The starting design was a 113-residue nanobody (VHH) modelled against an acyl-CoA thioesterase from a Planctomycetota bacterium. Nothing here was measured: every structure was predicted, and every effect on binding was a computational judgement of the modelled interface.

Target sequence: MPEPHELRIPVRYSETDQMGVVHHGSYVIWLEEGRTALMASLGFPYDEVEKRGFAMAVRNLDLRYREPAKYGDTVLVRTTVERFRSASILYHYEVLRELDQRRLAEGAAEVACLNLRRGWAPAQLPTDIRTALENYLNGPT

Starting nanobody sequence: DVQLQASGGGSVQAGGSLRLSCVASQNISRFNSFGWYRQVPGSQRERVALIYKKAATYAGSVEGRFTISRDNAKNSIYLQMNNLKPEDSAVYYCRAYRDDGYWGQGTQVTVSS

Modelled complex:
Amino acid sequence: MPEPHELRIPVRYSETDQMGVVHHGSYVIWLEEGRTALMASLGFPYDEVEKRGFAMAVRNLDLRYREPAKYGDTVLVRTTVERFRSASILYHYEVLRELDQRRLAEGAAEVACLNLRRGWAPAQLPTDIRTALENYLNGPT
Amino acid sequence: DVQLQASGGGSVQAGGSLRLSCVASQNISRFNSFGWYRQVPGSQRERVALIYKKAATYAGSVEGRFTISRDNAKNSIYLQMNNLKPEDSAVYYCRAYRDDGYWGQGTQVTVSS
Repeated sequence: MPEPHELRIPVRYSETDQMGVVHHGSYVIWLEEGRTALMASLGFPYDEVEKRGFAMAVRNLDLRYREPAKYGDTVLVRTTVERFRSASILYHYEVLRELDQRRLAEGAAEVACLNLRRGWAPAQLPTDIRTALENYLNGPT
Repeated sequence: DVQLQASGGGSVQAGGSLRLSCVASQNISRFNSFGWYRQVPGSQRERVALIYKKAATYAGSVEGRFTISRDNAKNSIYLQMNNLKPEDSAVYYCRAYRDDGYWGQGTQVTVSS
């Protein structure tokens, strides 16, 4: 597997419930932040992708929760691209607590490429994005 | 957090060459990707070259004429521009990518016919 992108997120108060733990839905937002940061680090900030008329929409999401995060924690969202197809990308995730490196959650998301200018129809990933993902997966140095 | 300084712009006749440099204040090995963009007044910036580690890609309008490279030992990213055309005249910017991306100051390239 290629080297994961790691995003540090200090837990926000608004992400916790009355029991003092992070709501399970907040992890979904963290995964989105993680894949957005990974793609930006490859040279594809999402705002530039959108300006070209493309959007990325979650087709499928799988999360397994192991331990709760709490207010005061910093989490590490580790994101990789497992594979891509002509119109989709499959991401893999781990969520760790920074302090003790315990795995809090793990999961995957399949994200579809859509053409905003053609009624959100499925679209082939642009050639430059496909080339970048090939380079990422094939492990240049 | 990183400071980028682009240089090497100037005036050249069509068919000529220029080499742009972008020097970082920090170790560029921390970044996987860099880009060169250009902008004419009244237009959006457009990316002309991207390098991911050692792999380069280009906009169609410059492919075969421009070469992006990086030299981690010199903390530098380069854009070699050959066979320049008047439509290549623009302010050129370098960019480092991380979570948010960082921009360098621009350098003017002017190509006269």

Residues were numbered sequentially along each chain, not by an antibody scheme. The nanobody sat across two neighbouring patches of the target. On the first, a helix ending in S41 and L42 ran into the loop of G43, F44 and P45. Binder S33 in CDR1 and Y97 in CDR3 met this turn, while binder L50 lay against target F44. Just beyond it, target E48 took a salt bridge from binder R95 and a hydrogen bond from binder Y37. The binder's framework residue R47 hydrogen-bonded to the backbone of target G43 and paired with target D128, though it also lay near the like-charged target R52. On the second patch, the binder's CDR2 covered the target's C-terminal helix and tail, from T131 to T141.

Step 1 was S33T, in CDR1. Predicted binding was stronger than that of the starting design. Like the serine, the threonine hydrogen-bonded to the backbone of target S41 and rested against target L42, so the contacts alone did not explain the gain. Its extra methyl group may have filled a little space or steadied the hydroxyl. This variant became the incumbent, the best design so far and the base for further swaps.

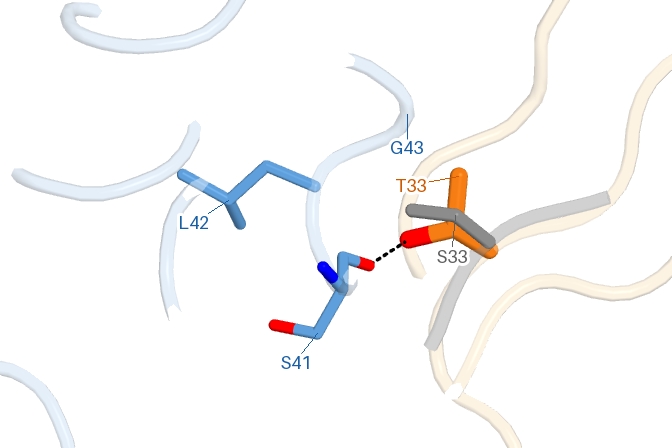
S33T beside target S41, L42 and G43, with the old side chain in gray, the new one in orange and target residues in blue. Here and below, any dashes link polar atoms that lie close in one sampled model; the description keeps to bonds found in a majority of the models.

Step 2 was Y97I, in CDR3, and the variant was predicted to bind far worse. The tyrosine had lain across target S41, G43 and P45, whereas with isoleucine the nanobody could not be placed reliably. Glycine leaves the backbone exposed, and a flat ring probably covered that surface and the nearby proline in a way a shorter, branched chain could not. Y97 stayed.

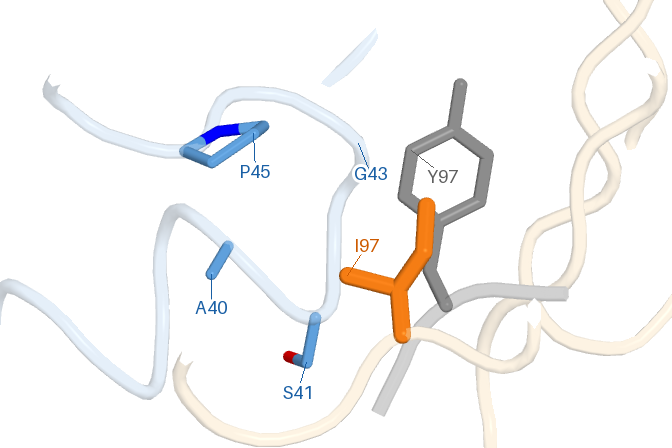
Y97I with target A40, S41, G43 and P45.

Step 3 made the CDR2 swap Y52F, and computed affinity sank below the incumbent's. Phenylalanine touched the same target residues as tyrosine had, L42, N135, Y136 and P140, but binder T57 lost its contact with target T131. The hydroxyl had no identified hydrogen-bond partner, so its role was unclear, though it may have helped seat CDR2 along the helix. The swap was dropped.

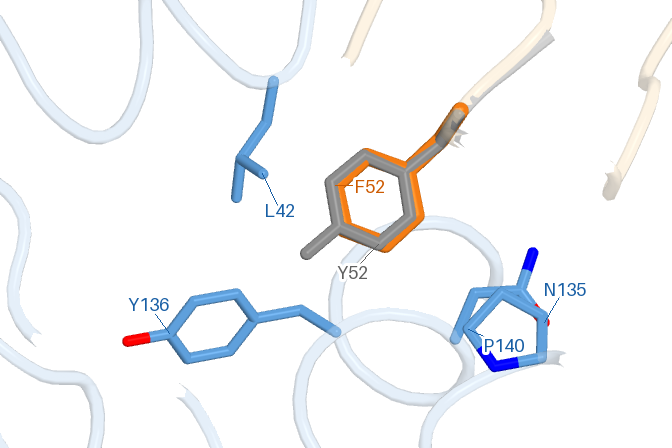
Y52F among target L42, N135, Y136 and P140.

Step 4, T33L in CDR1, brought a large predicted decline from the incumbent. The threonine had engaged target S41 and L42, and the leucine variant gave no trustworthy arrangement of the complex. A leucine side chain cannot hydrogen-bond to a backbone, and it was probably also too bulky so close to the end of the helix. T33 was kept.

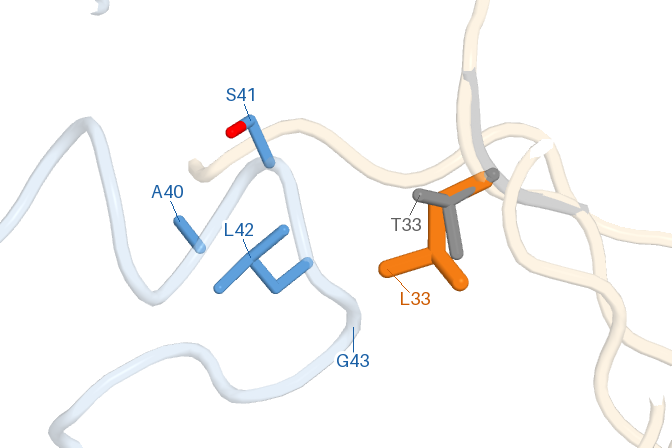
T33L laid onto the earlier design's pose, with target A40, S41, L42 and G43.

Step 5 was Y97G, in CDR3, and in the model this variant seemed to bind much less strongly than the incumbent. Glycine removed the whole side chain that had covered target S41, G43 and P45, and the binder's position became uncertain. Lost packing and a floppier loop were both plausible causes. The incumbent stood.

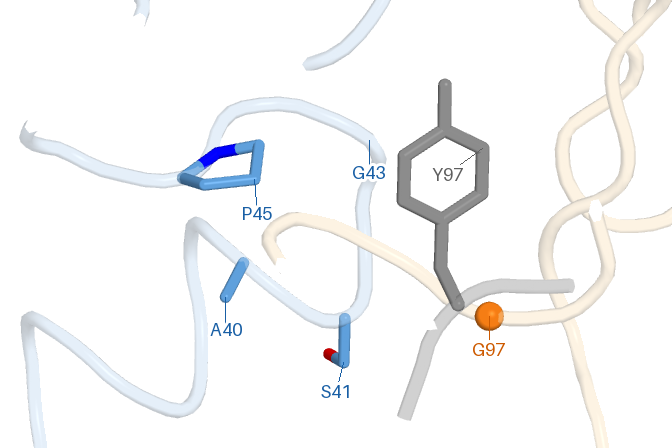
Y97G laid onto the earlier design's pose, with target A40, S41, G43 and P45.

Step 6 assessed A55Y, in CDR2, and its computed binding was on par with the incumbent's. In the incumbent, the alanine touched target N135 and P140. Tyrosine kept N135 and reached G139 in place of P140, while binder Y52 also came off target P140 and binder T57 came off target T131. The site evidently had room for a ring, but whatever the ring added seemed to be offset nearby. A55 remained.

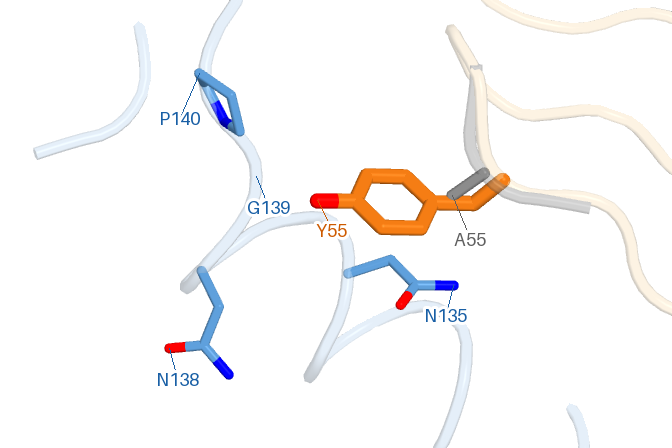
A55Y near target N135, N138, G139 and P140.

Step 7 was Y52V, in CDR2, a variant predicted to bind far worse. The tyrosine had spanned both patches, touching target L42 on one and N135, Y136 and P140 on the other. Valine met only target A132, and binder A55 lost target P140 as well. The side chain was probably too short to bridge the patches, and the swap was discarded.

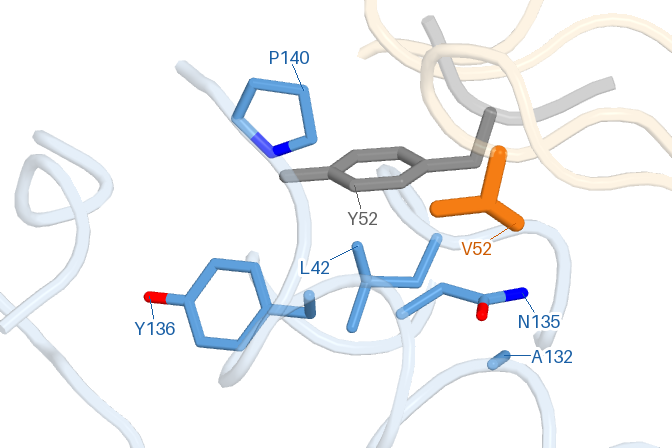
Y52V with target L42, A132, N135, Y136 and P140.

Step 8 introduced A55P in CDR2, and expected affinity fell far below the incumbent's. Where alanine had leaned on target N135 and P140, proline leaned on target T131 and made a backbone hydrogen bond to N135. Binder Y52 lost target P140. Since the much larger tyrosine had been tolerated here, size was an unlikely cause, and proline's constrained backbone may instead have reshaped the loop. It was not carried forward.

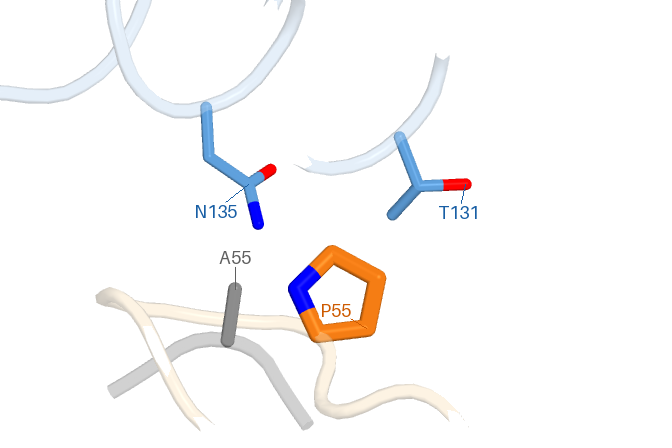
A55P with target T131 and N135, the old binder laid onto the new pose.

Step 9, R95Y in CDR3, registered as a steep drop in predicted affinity. The salt bridge to target E48 disappeared, and the tyrosine instead hydrogen-bonded to the backbone of target A40 and lay against P45. The nanobody shifted. Binder T33 traded packing against target L42 for S41, binder Y37 bonded to the backbone of target G43, and binder R45 reached target E48. Meanwhile binder R47 lost both its hydrogen bond to target G43 and its salt bridge to target D128. The charge pair at R95 had probably helped fix the binder's orientation, and the new contacts did not make up for it. R95 stayed.

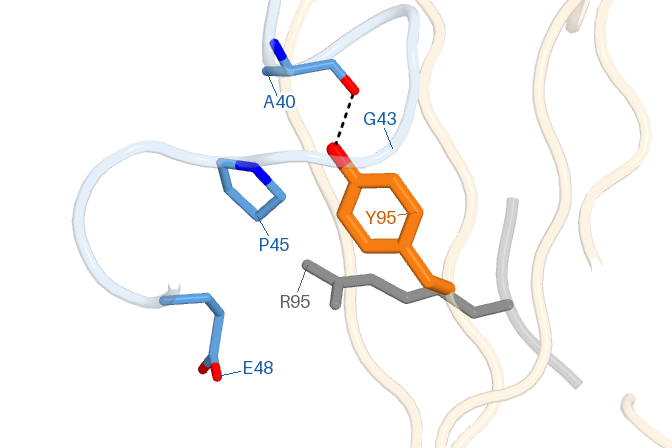
R95Y with target A40, G43, P45 and E48.

Step 10 was T33K, in CDR1, and the modelled variant appeared to bind far less strongly than the incumbent. No dependable placement emerged to compare with the threonine's hold on target S41 and L42. Lysine can donate hydrogen bonds, but its long, charged chain was probably a poor fit where a short hydroxyl-bearing one had sufficed. The swap was set aside.

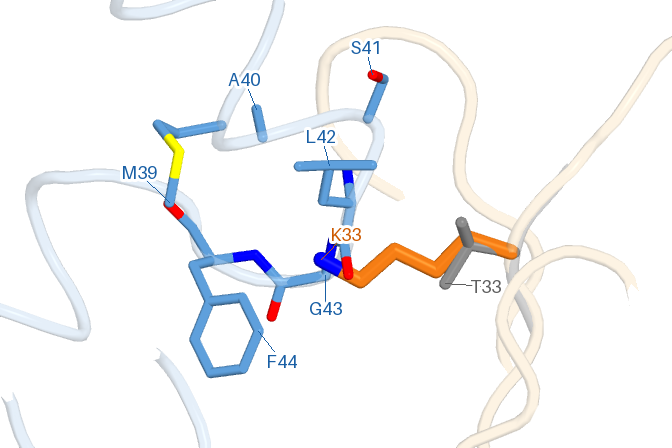
T33K laid onto the earlier design's pose, with target residues M39 through F44.

Step 11 examined Y97F, in CDR3, and predicted binding was stronger than the incumbent's. Phenylalanine covered target S41, G43 and P45 just as tyrosine had. Taken with the isoleucine and glycine results, this suggested that the aromatic ring was the useful part. The unchanged contacts did not account for the gain, though shedding an unpaired hydroxyl may have made the ring easier to bury. The new incumbent carried S33T and Y97F.

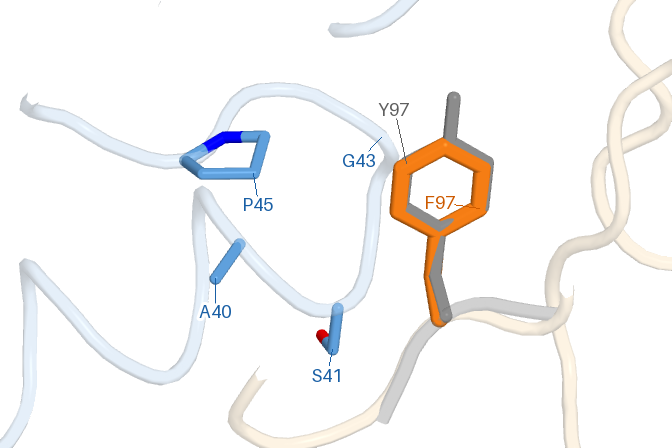
Y97F against target A40, S41, G43 and P45.

Step 12 was T57D, in CDR2, and the variant was predicted to bind about as well as the incumbent. Aspartate kept the threonine's contact with target T131, while binder K54 lost target T141 and binder A55 lost target P140. The new charge formed no salt bridge, and those contacts with the tail seemed to count for little. T57 was retained.

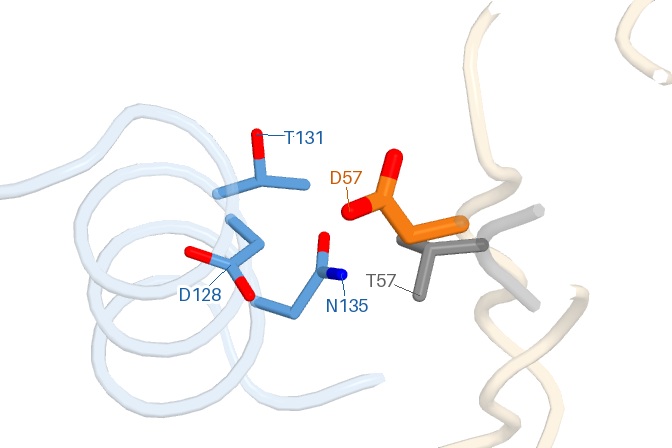
T57D alongside target D128, T131 and N135.

Step 13 made the CDR1 swap T33I, and computed affinity dropped far below the incumbent's. Threonine's contacts with target S41 and L42 gave way to a complex too uncertain to interpret. Isoleucine shares threonine's branching but has an ethyl group in place of the hydroxyl, so branching alone was not enough. The missing hydrogen bond, the added bulk or both could have been responsible. The incumbent was unchanged.

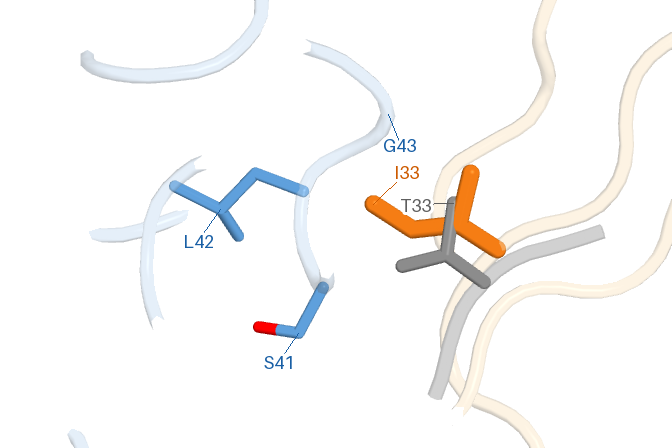
T33I next to target S41, L42 and G43.

Step 14, L50I in CDR2, gave a predicted decline from the incumbent. Leucine had rested on target F44, whereas isoleucine rested on G43. Moving the branch closer to the binder's backbone apparently exchanged a hydrophobic contact with phenylalanine for a poorer one with glycine. L50 was kept.

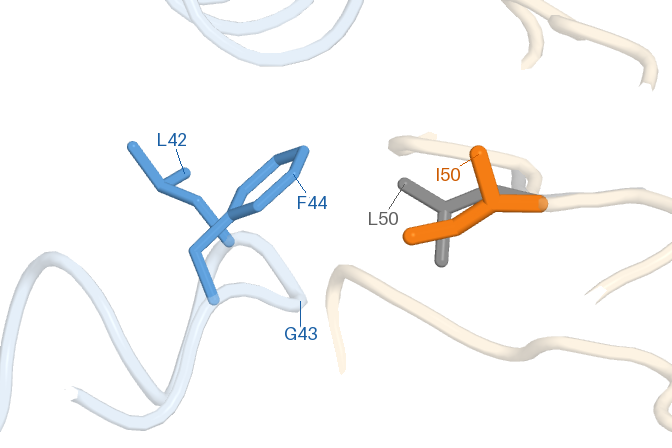
L50I with target L42, G43 and F44.

Step 15 was T33W, in CDR1, and by prediction the variant bound much less strongly than the incumbent. Tryptophan hydrogen-bonded to the backbone of target A40 instead of S41 and spread over S41, L42, G43 and P45. Binder Y37 gained a hydrogen bond and packing with target E48, and binder L50 reached target G43. However, binder Y52 lost target N135, Y136 and P140. The large ring seemed to add contacts on the first patch at the cost of prying Y52 off the second. T33 stayed.

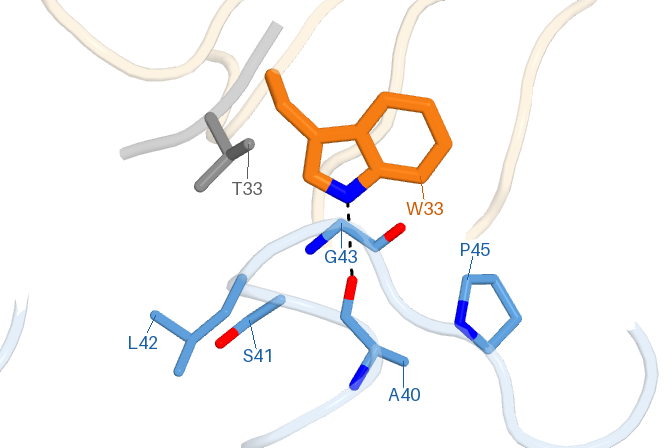
T33W with target A40, S41, L42, G43 and P45.

Step 16 assessed D100E, in CDR3, and its modelled binding was stronger than the incumbent's. The aspartate had made no consistent contact, and the glutamate only grazed target A40. The larger changes were in its neighbours: binder F97 extended onto target A40, and binder D99 gained a hydrogen bond to target H5 and packing against L7, both on the N-terminal strand. With the charge unchanged, the extra methylene probably acted indirectly, by letting CDR3 settle differently. The swap was kept.

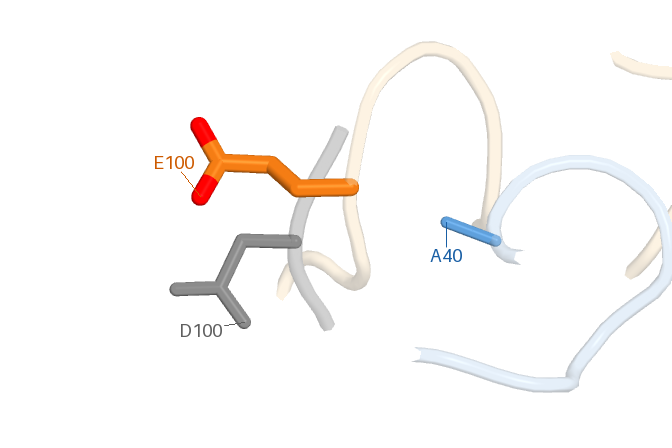
D100E with target A40.

The best design overall carried S33T, Y97F and D100E. It was predicted to bind far better than the starting nanobody, and its interface was modelled with confidence.

Final nanobody sequence: DVQLQASGGGSVQAGGSLRLSCVASQNISRFNTFGWYRQVPGSQRERVALIYKKAATYAGSVEGRFTISRDNAKNSIYLQMNNLKPEDSAVYYCRAFRDEGYWGQGTQVTVSS

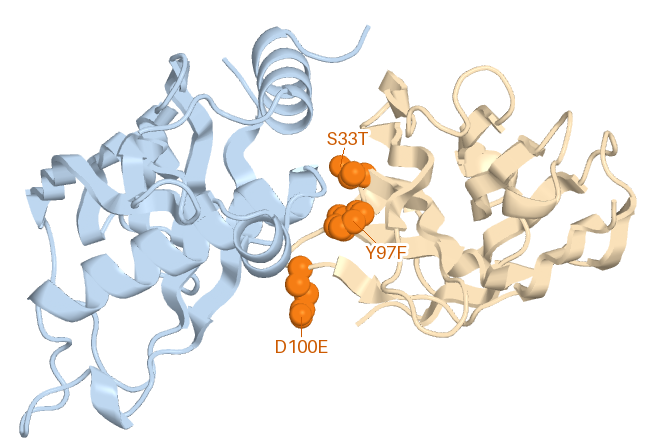
The whole final complex, with the target in pale blue, the binder in pale orange and the side chains changed by S33T, Y97F and D100E as orange spheres.

The predictions favored a binder that fitted closely around the target's turn from A40 to P45 while keeping hold of the C-terminal helix. At binder position 33, that meant a small hydroxyl-bearing side chain for the backbone of target S41, with threonine ahead of serine. Position 97 called for an aromatic ring over target G43 and P45, preferably phenylalanine. Position 52 did best with tyrosine bridging target L42 to N135 and Y136, position 95 with arginine paired to target E48, and position 50 with leucine rather than isoleucine. Glutamate was preferred at position 100, where it accompanied the contacts of binder D99 with target H5 and L7. The final model also had binder R47 and R98 bonded to the backbones of target G43 and S41, respectively, and binder K53 paired with target E3, though no swap tested these.

Binder positions 55 and 57 were more forgiving, accepting tyrosine and aspartate respectively without predicted gain. The predictions argued against anything bulkier than threonine at 33, loss of the ring at 52 or 97, proline at 55, and trading the salt bridge at 95 for a tyrosine. Each predicted gain came from a conservative swap that preserved the residue's existing role, while new contacts that displaced established ones did not pay.